Target, a HIT family protein from Actinomycetes: MPEVVLESSAEQRPDPARSCIFCRPADPEMNTVLARSRRWYARWDNFPAQPGHLKLVPFRHIPSFFDLTSQEMHDLRAIARSARSLLHDRFRPDGYTIGINDGQAAGASITHLHIHIIPRWHGDLPNPRGGIRRLFPHCDDALDQAAAATPDARPAEANSPTDEHR

Starting design, a 79-residue minibinder: MNMEQVDELFEKQKEAAQKLQQFENGTLTQEELDAQVKELEELAEKYGKDPSVKEVAEQVLKPIRYLARLLKEAKKAAQ

Modelled complex:
Amino acid sequence: MPEVVLESSAEQRPDPARSCIFCRPADPEMNTVLARSRRWYARWDNFPAQPGHLKLVPFRHIPSFFDLTSQEMHDLRAIARSARSLLHDRFRPDGYTIGINDGQAAGASITHLHIHIIPRWHGDLPNPRGGIRRLFPHCDDALDQAAAATPDARPAEANSPTDEHR
Amino acid sequence: MNMEQVDELFEKQKEAAQKLQQFENGTLTQEELDAQVKELEELAEKYGKDPSVKEVAEQVLKPIRYLARLLKEAKKAAQ
Repeated sequence: MPEVVLESSAEQRPDPARSCIFCRPADPEMNTVLARSRRWYARWDNFPAQPGHLKLVPFRHIPSFFDLTSQEMHDLRAIARSARSLLHDRFRPDGYTIGINDGQAAGASITHLHIHIIPRWHGDLPNPRGGIRRLFPHCDDALDQAAAATPDARPAEANSPTDEHR
Repeated sequence: MNMEQVDELFEKQKEAAQKLQQFENGTLTQEELDAQVKELEELAEKYGKDPSVKEVAEQVLKPIRYLARLLKEAKKAAQ
């Protein structure tokens, strides 16, 4: 969304690293870097979906998760653990949504790989069941229908006339 | 953390991003953009008094201020 605005002015150059905001982690204007490892850095997301929403970004300009080297994959564990520790200390989330929009068809607006970590709290959405499947509206109907068809946790009201919660 | 304040910050950032697009495409004046950015700044200051909200307030405000400056500079250079 707004991050696309920053990239449009230099997309026609042969060296995309010069125009890419993710290739300039030291630029303080758009980047708030939280932690670094040998091959990655963590930064705040500029348009957070939740408090503490951050991105893990490799220093190397690569377009896809599937282009990572073995060394980059190994080092991802280090930066991911650092990011989780930071988020736990500052925000105390109950969980995380972690994902990658890999490719334009998946909604990637910036060609430099970035992994979203989005803190989650119980009750932060009215119906979080299914997680990332909720990106697809047809999944909502199936998940909601399954919940409606098998209501549980209802008290056994027909069995107890002394149930004071009626 | 006060989630009503966080939600209001997110909504105000969304409004500011929409105004940035309108300014970029020529359907919003600079005065209107500046007013929108100032509204977000005031909200971020108000809610940022709570330390648990302060980081979120900074997170939503910083990119809006930068993008507004960038777009104003780009339009000035095109004149």

The site centres on the target's loop from D45 to G52, flanked by strand residues W44 and H53. Around it lie loop residues P28 to T32, W121 and D124, and helical R90 and F91. The binder faces it with helices 1 and 3.

All structures, and all verdicts on whether binding rises, falls or holds, come from computation rather than measurement. Each variant carries changes to the template, the best design so far, and is compared with it.

## Variant 1

Problem: What does K62E do in binder helix 3?

Solution: K62E is expected to hurt badly. The lysine hydrogen-bonds to target T32 and the P28 backbone and lies against E29. Glutamate yields no reliable pose, plausibly because it cannot donate those bonds and brings negative charge near E29.

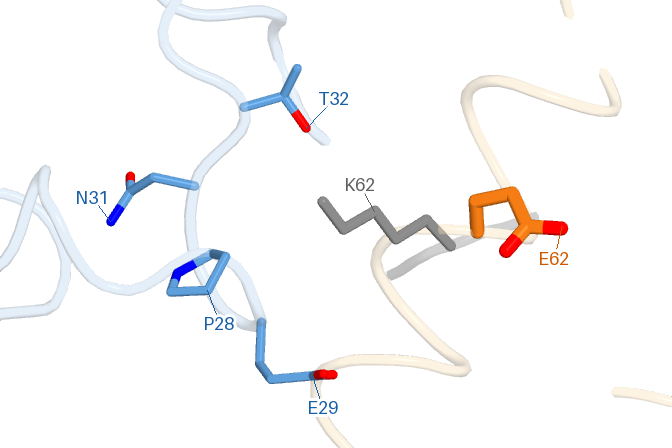
K62E beside target P28, E29, N31 and T32, with the old side chain gray, the new one orange and target residues blue. The close-ups each come from a single predicted structure, whose polar contacts are dashed; some don't hold up in repeat predictions, and the text doesn't count them.

## Variant 2

Problem: How does D7Y in helix 1 fare?

Solution: D7Y gives a better predicted binder and becomes the template. Aspartate has no lasting target contact, whereas the longer tyrosine rests against target Q50 and hydrogen-bonds to it. That apparently outweighs a lost bond between binder Q59 and the target H53 backbone.

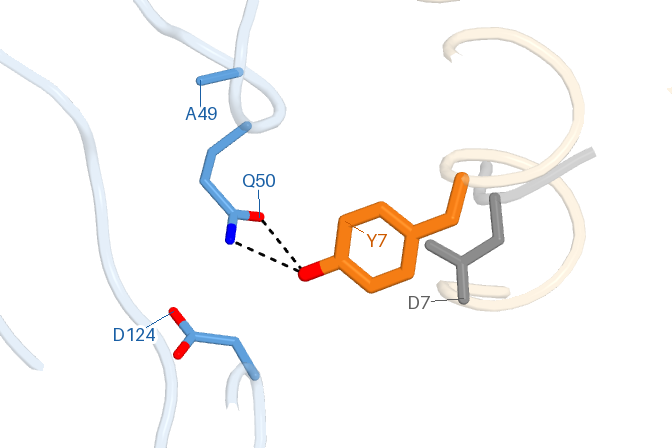
D7Y with target A49, Q50 and D124.

## Variant 3

Problem: What follows from F10L in helix 1?

Solution: F10L is expected to help and is carried forward. Phenylalanine touches target P48 through P51; leucine keeps only P48 and Q50, while binder M3 gains target W121. The smaller hydrophobic side chain may fit this loop more comfortably.

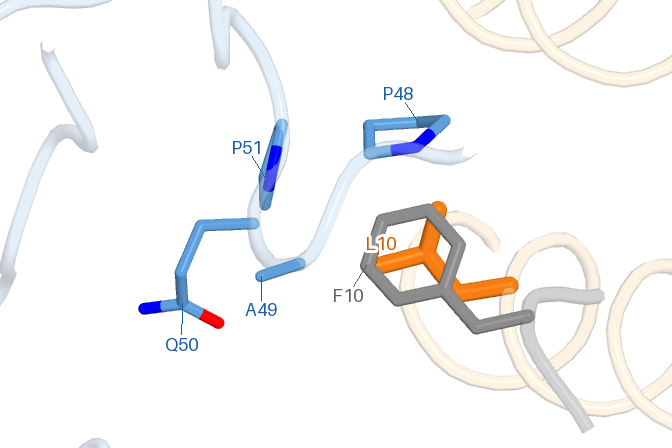
F10L with target P48, A49, Q50 and P51.

## Variant 4

Problem: Does A17V in helix 1 alter predicted binding?

Solution: A17V leaves it about level, so the template stands. Both side chains meet target F47, and an added contact between binder P63 and that ring brings no evident benefit.

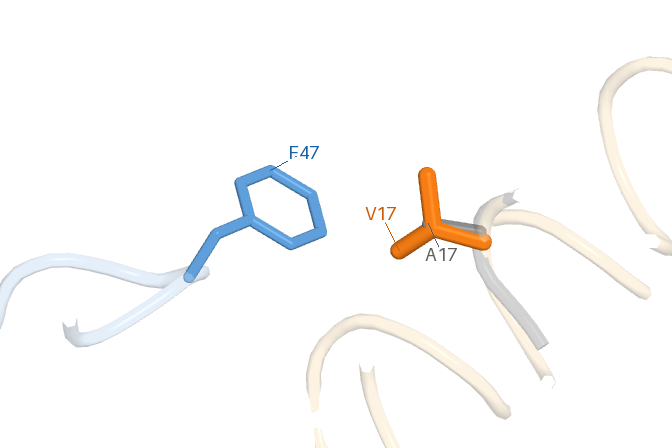
A17V with target F47.

## Variant 5

Problem: What is the effect of V56N+I64L, both in helix 3?

Solution: V56N+I64L is a far poorer predicted binder, with no dependable pose. In the template, V56 sits against target P51 and F91, and I64 against F47. Polar asparagine may suit that greasy patch badly, but the two changes cannot be separated.

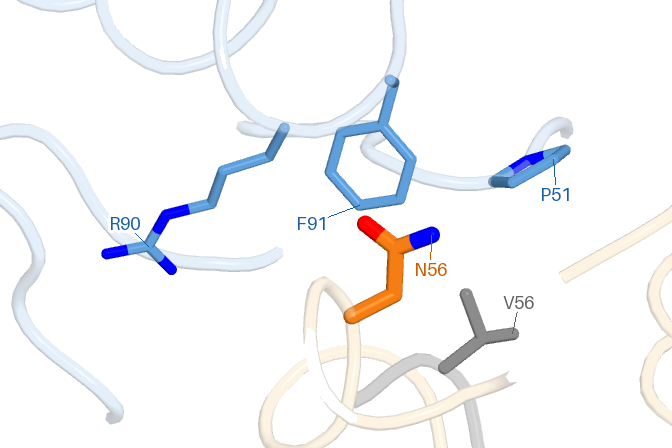
V56N, laid onto the template's pose, with target P51, R90 and F91.

## Variant 6

Problem: How does M1D+L10A, in the N-terminal loop and helix 1, compare?

Solution: M1D+L10A is expected to hurt greatly, and no convincing pose emerges. Binder M1 normally covers target P51, F91 and W121, while L10 meets P48 and Q50. Both changes remove hydrophobic surface, so either could be responsible.

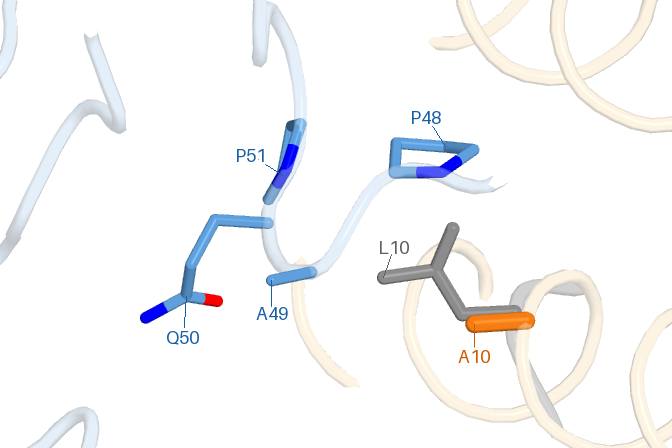
L10A with target P48, A49, Q50 and P51.

## Variant 7

Problem: What happens with V6A+E24A, both in helix 1?

Solution: V6A+E24A is a better predicted binder and becomes the template. Position 6 keeps touching target P51, and position 24 has no stable contact either way. Binder L10 gains P51, Q59 and K62 gain hydrogen bonds to the target G52 and N31 backbones respectively, and E55 loses target W44. Alanine at 6 may allow closer seating, though neither change is tested alone.

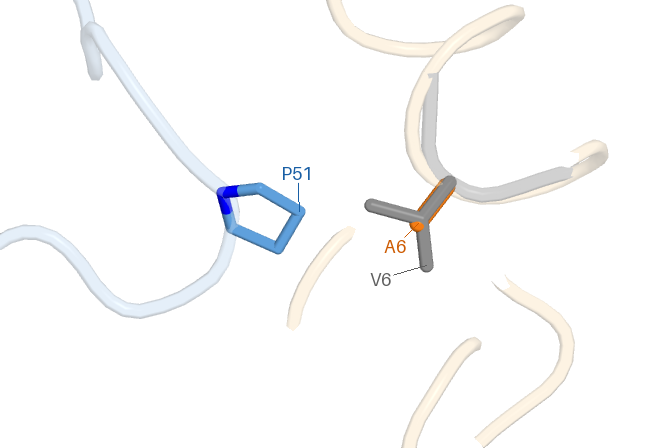
V6A with target P51, the old binder laid onto the new pose.

## Variant 8

Problem: What does S52L+P63L do in helix 3?

Solution: S52L+P63L is expected to hurt considerably. Position 52 moves from grazing target F91 to contacting R90, and position 63 adds F47 to its N46 contact. However, binder V56 loses F91, L67 loses F47, and K62 loses its N31 backbone bond. The added bulk may unsettle the helix, with neither change singled out.

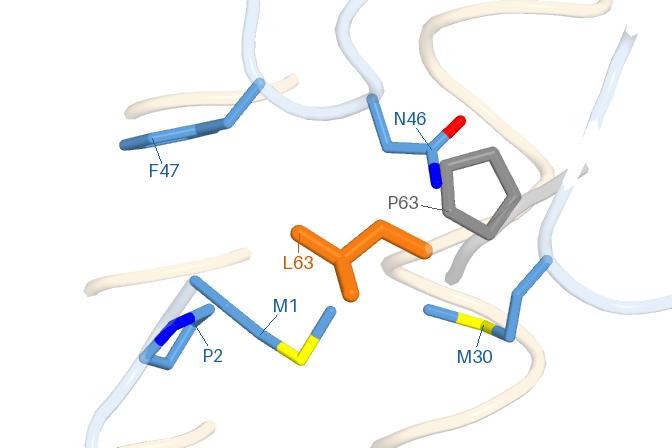
P63L with target M1, P2, M30, N46 and F47.

## Variant 9

Problem: How does A24T in helix 1 fare?

Solution: A24T makes little difference to predicted binding and is not kept. Neither alanine nor threonine engages the target consistently here.

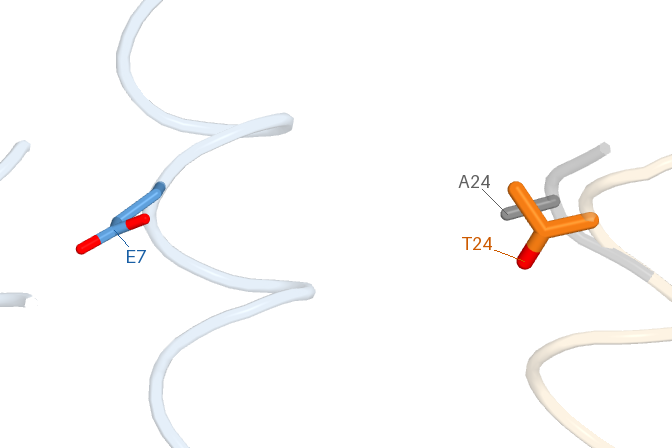
A24T with target E7.

## Variant 10

Problem: What follows from E55V in helix 3?

Solution: E55V is predicted to bind about as well, leaving the template unchanged. Glutamate's salt bridge with target R90 gives way to valine contacts with W44 and F91, and binder S52 gains a hydrogen bond to the R90 backbone. The exchange seems roughly even.

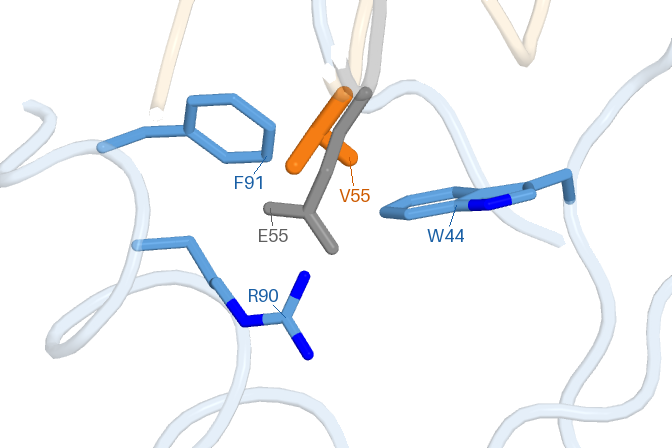
E55V with target W44, R90 and F91.

## Variant 11

Problem: What is the effect of L10H+L71T, in helices 1 and 3?

Solution: L10H+L71T is a much poorer predicted binder. Histidine trades leucine's packing against target P48, Q50 and P51 for an A49 contact and a P48 backbone bond. Binder A17 also loses F47, and V60 loses P48. Position 71 has no lasting target contact either way, making histidine the likelier cause, though L71T could affect the fold.

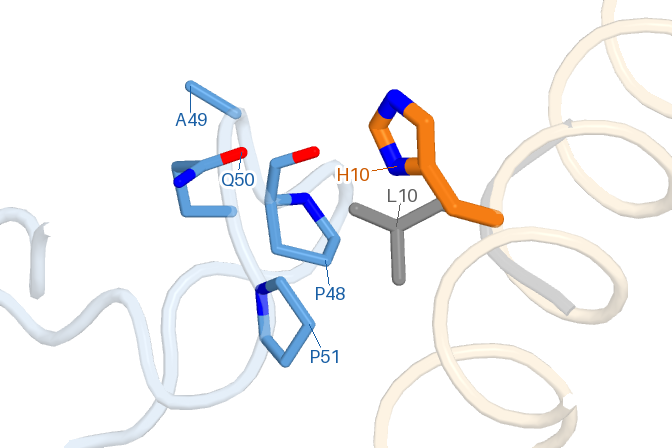
L10H with target P48, A49, Q50 and P51.

## Variant 12

Problem: Does A24L in helix 1 alter predicted binding?

Solution: A24L is essentially neutral, and alanine stays. Even the longer leucine finds no steady partner on the target, suggesting that this position lies outside the working interface.

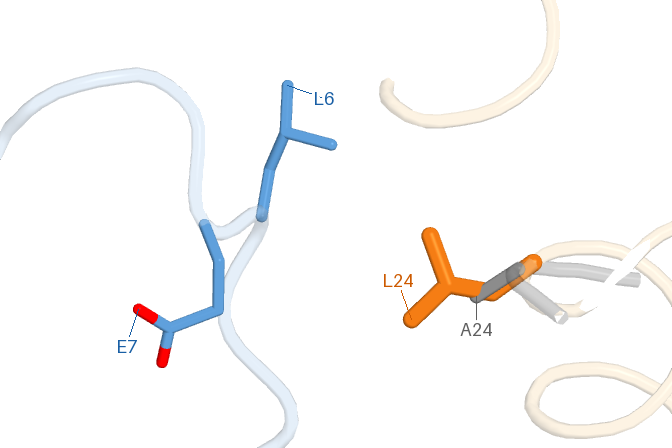
A24L with target L6 and E7.

## Variant 13

Problem: How does Q13V+A17F in helix 1 compare?

Solution: Q13V+A17F is expected to hurt severely. Both positions still touch target F47, but valine cannot make glutamine's hydrogen bond to the N46 backbone. Despite gains elsewhere, binder L10 loses P48 and L67 loses F47. The missing bond, crowding by phenylalanine, or both could be responsible.

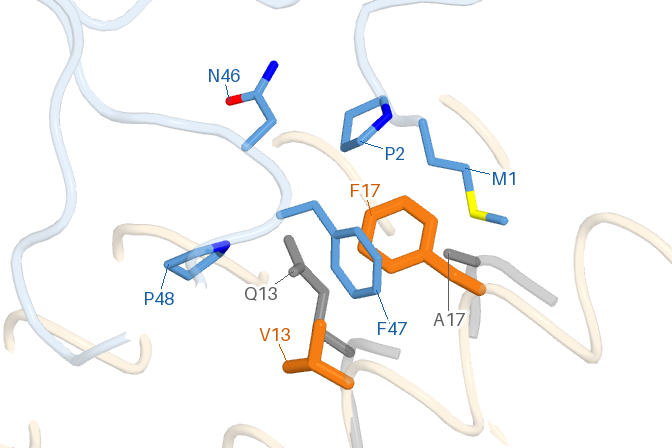
Q13V+A17F with target M1, P2, N46, F47 and P48.

## Variant 14

Problem: What happens with E55L in helix 3?

Solution: With E55L, predicted binding holds about steady, and the template stays. Leucine gives up the salt bridge but lies against target R90 and F91, while binder S52 again bonds to the R90 backbone. As with valine, nonpolar contact appears to compensate.

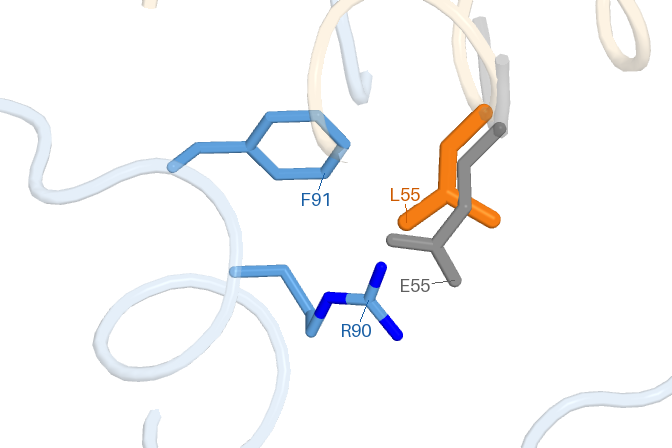
E55L with target R90 and F91.

## Variant 15

Problem: What does L10N do in helix 1?

Solution: L10N makes a far poorer predicted binder. Asparagine hydrogen-bonds to the target P48 backbone but loses leucine's packing against P48, Q50 and P51, and binder M1 loses P51 too. This lone change suggests that a hydrogen bond cannot replace hydrophobic cover here.

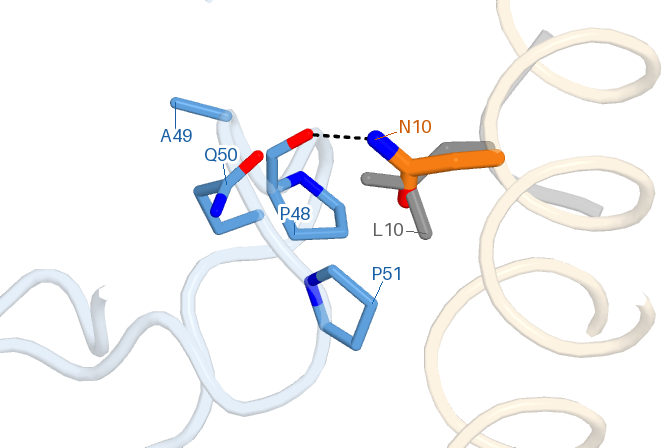
L10N with target P48, A49, Q50 and P51.

## Variant 16

Problem: How does Q59M+P63F in helix 3 fare?

Solution: Q59M+P63F is expected to hurt greatly. Methionine touches target W44 and N46 but lacks glutamine's hydrogen bonds to the D45, G52 and H53 backbones. Position 63 switches from N46 to F47. The binder shifts, its M1, V56 and V60 losing target W121, F91 and P48 respectively. Lost bonds and added bulk are both plausible causes.

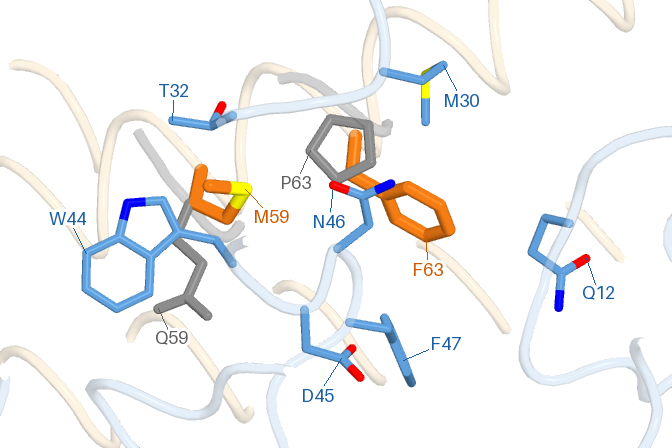
Q59M+P63F with target Q12, M30, T32, W44, D45, N46 and F47.

## Variant 17

Problem: What follows from G26R in the loop after helix 1?

Solution: G26R leaves predicted binding much the same and is not adopted. Neither glycine nor arginine makes a persistent target contact.

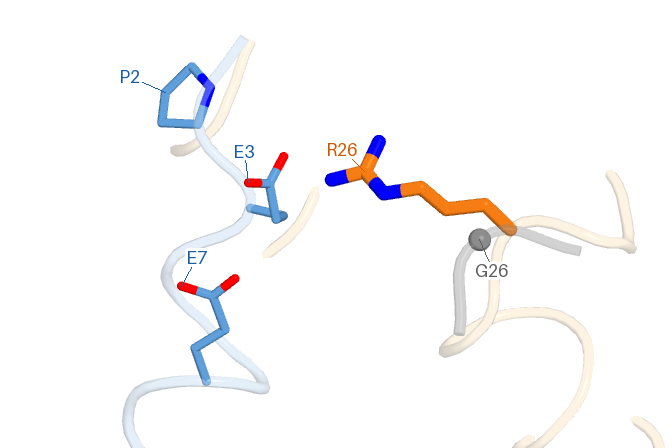
G26R with target P2, E3 and E7.

## The resulting design

The best design is variant 7, carrying V6A+D7Y+F10L+E24A. It is a far better predicted binder than the start, with a confidently modelled interface.

Its sequence: MNMEQAYELLEKQKEAAQKLQQFANGTLTQEELDAQVKELEELAEKYGKDPSVKEVAEQVLKPIRYLARLLKEAKKAAQ

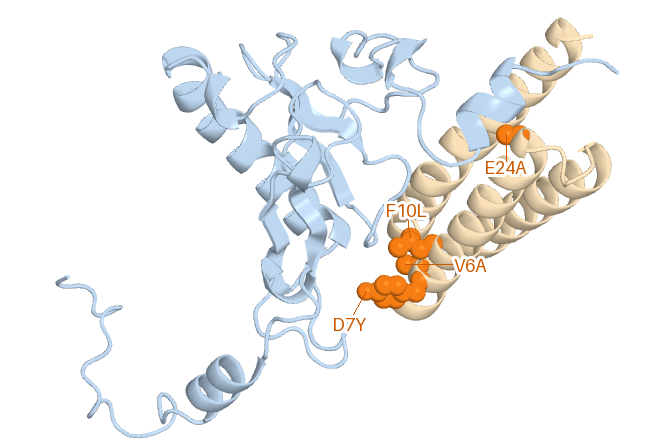
The whole final complex, with the target pale blue, the binder pale orange and side chains that differ from the start as orange spheres.

## What the predictions favor

The predictions favor nonpolar cover over the target's F47 to P51 stretch. Leucine at binder position 10 does better than phenylalanine and far better than asparagine, and tyrosine at 7 adds packing and a hydrogen bond to target Q50. Binder M1, A6 and V56 surround target P51, V60 meets P48, and A17 and L67 meet F47.

Polar side chains anchor this surface. Binder Q13 bonds to the target N46 backbone, and Q59 to the D45, G52 and H53 backbones. Binder K62 bonds to the target's P28 to T32 loop, where Y66 lies against M30 and R69 pairs with E29. Position 55 accepts glutamate, valine or leucine, position 17 alanine or valine, and positions 24 and 26 appear permissive.

The clearest things to avoid are glutamate at binder position 62 and asparagine at 10. Paired changes also caution, less decisively, against polar residues at 1 or 56, alanine or histidine at 10, large side chains at 17 or 63, and replacing the glutamines at 13 and 59.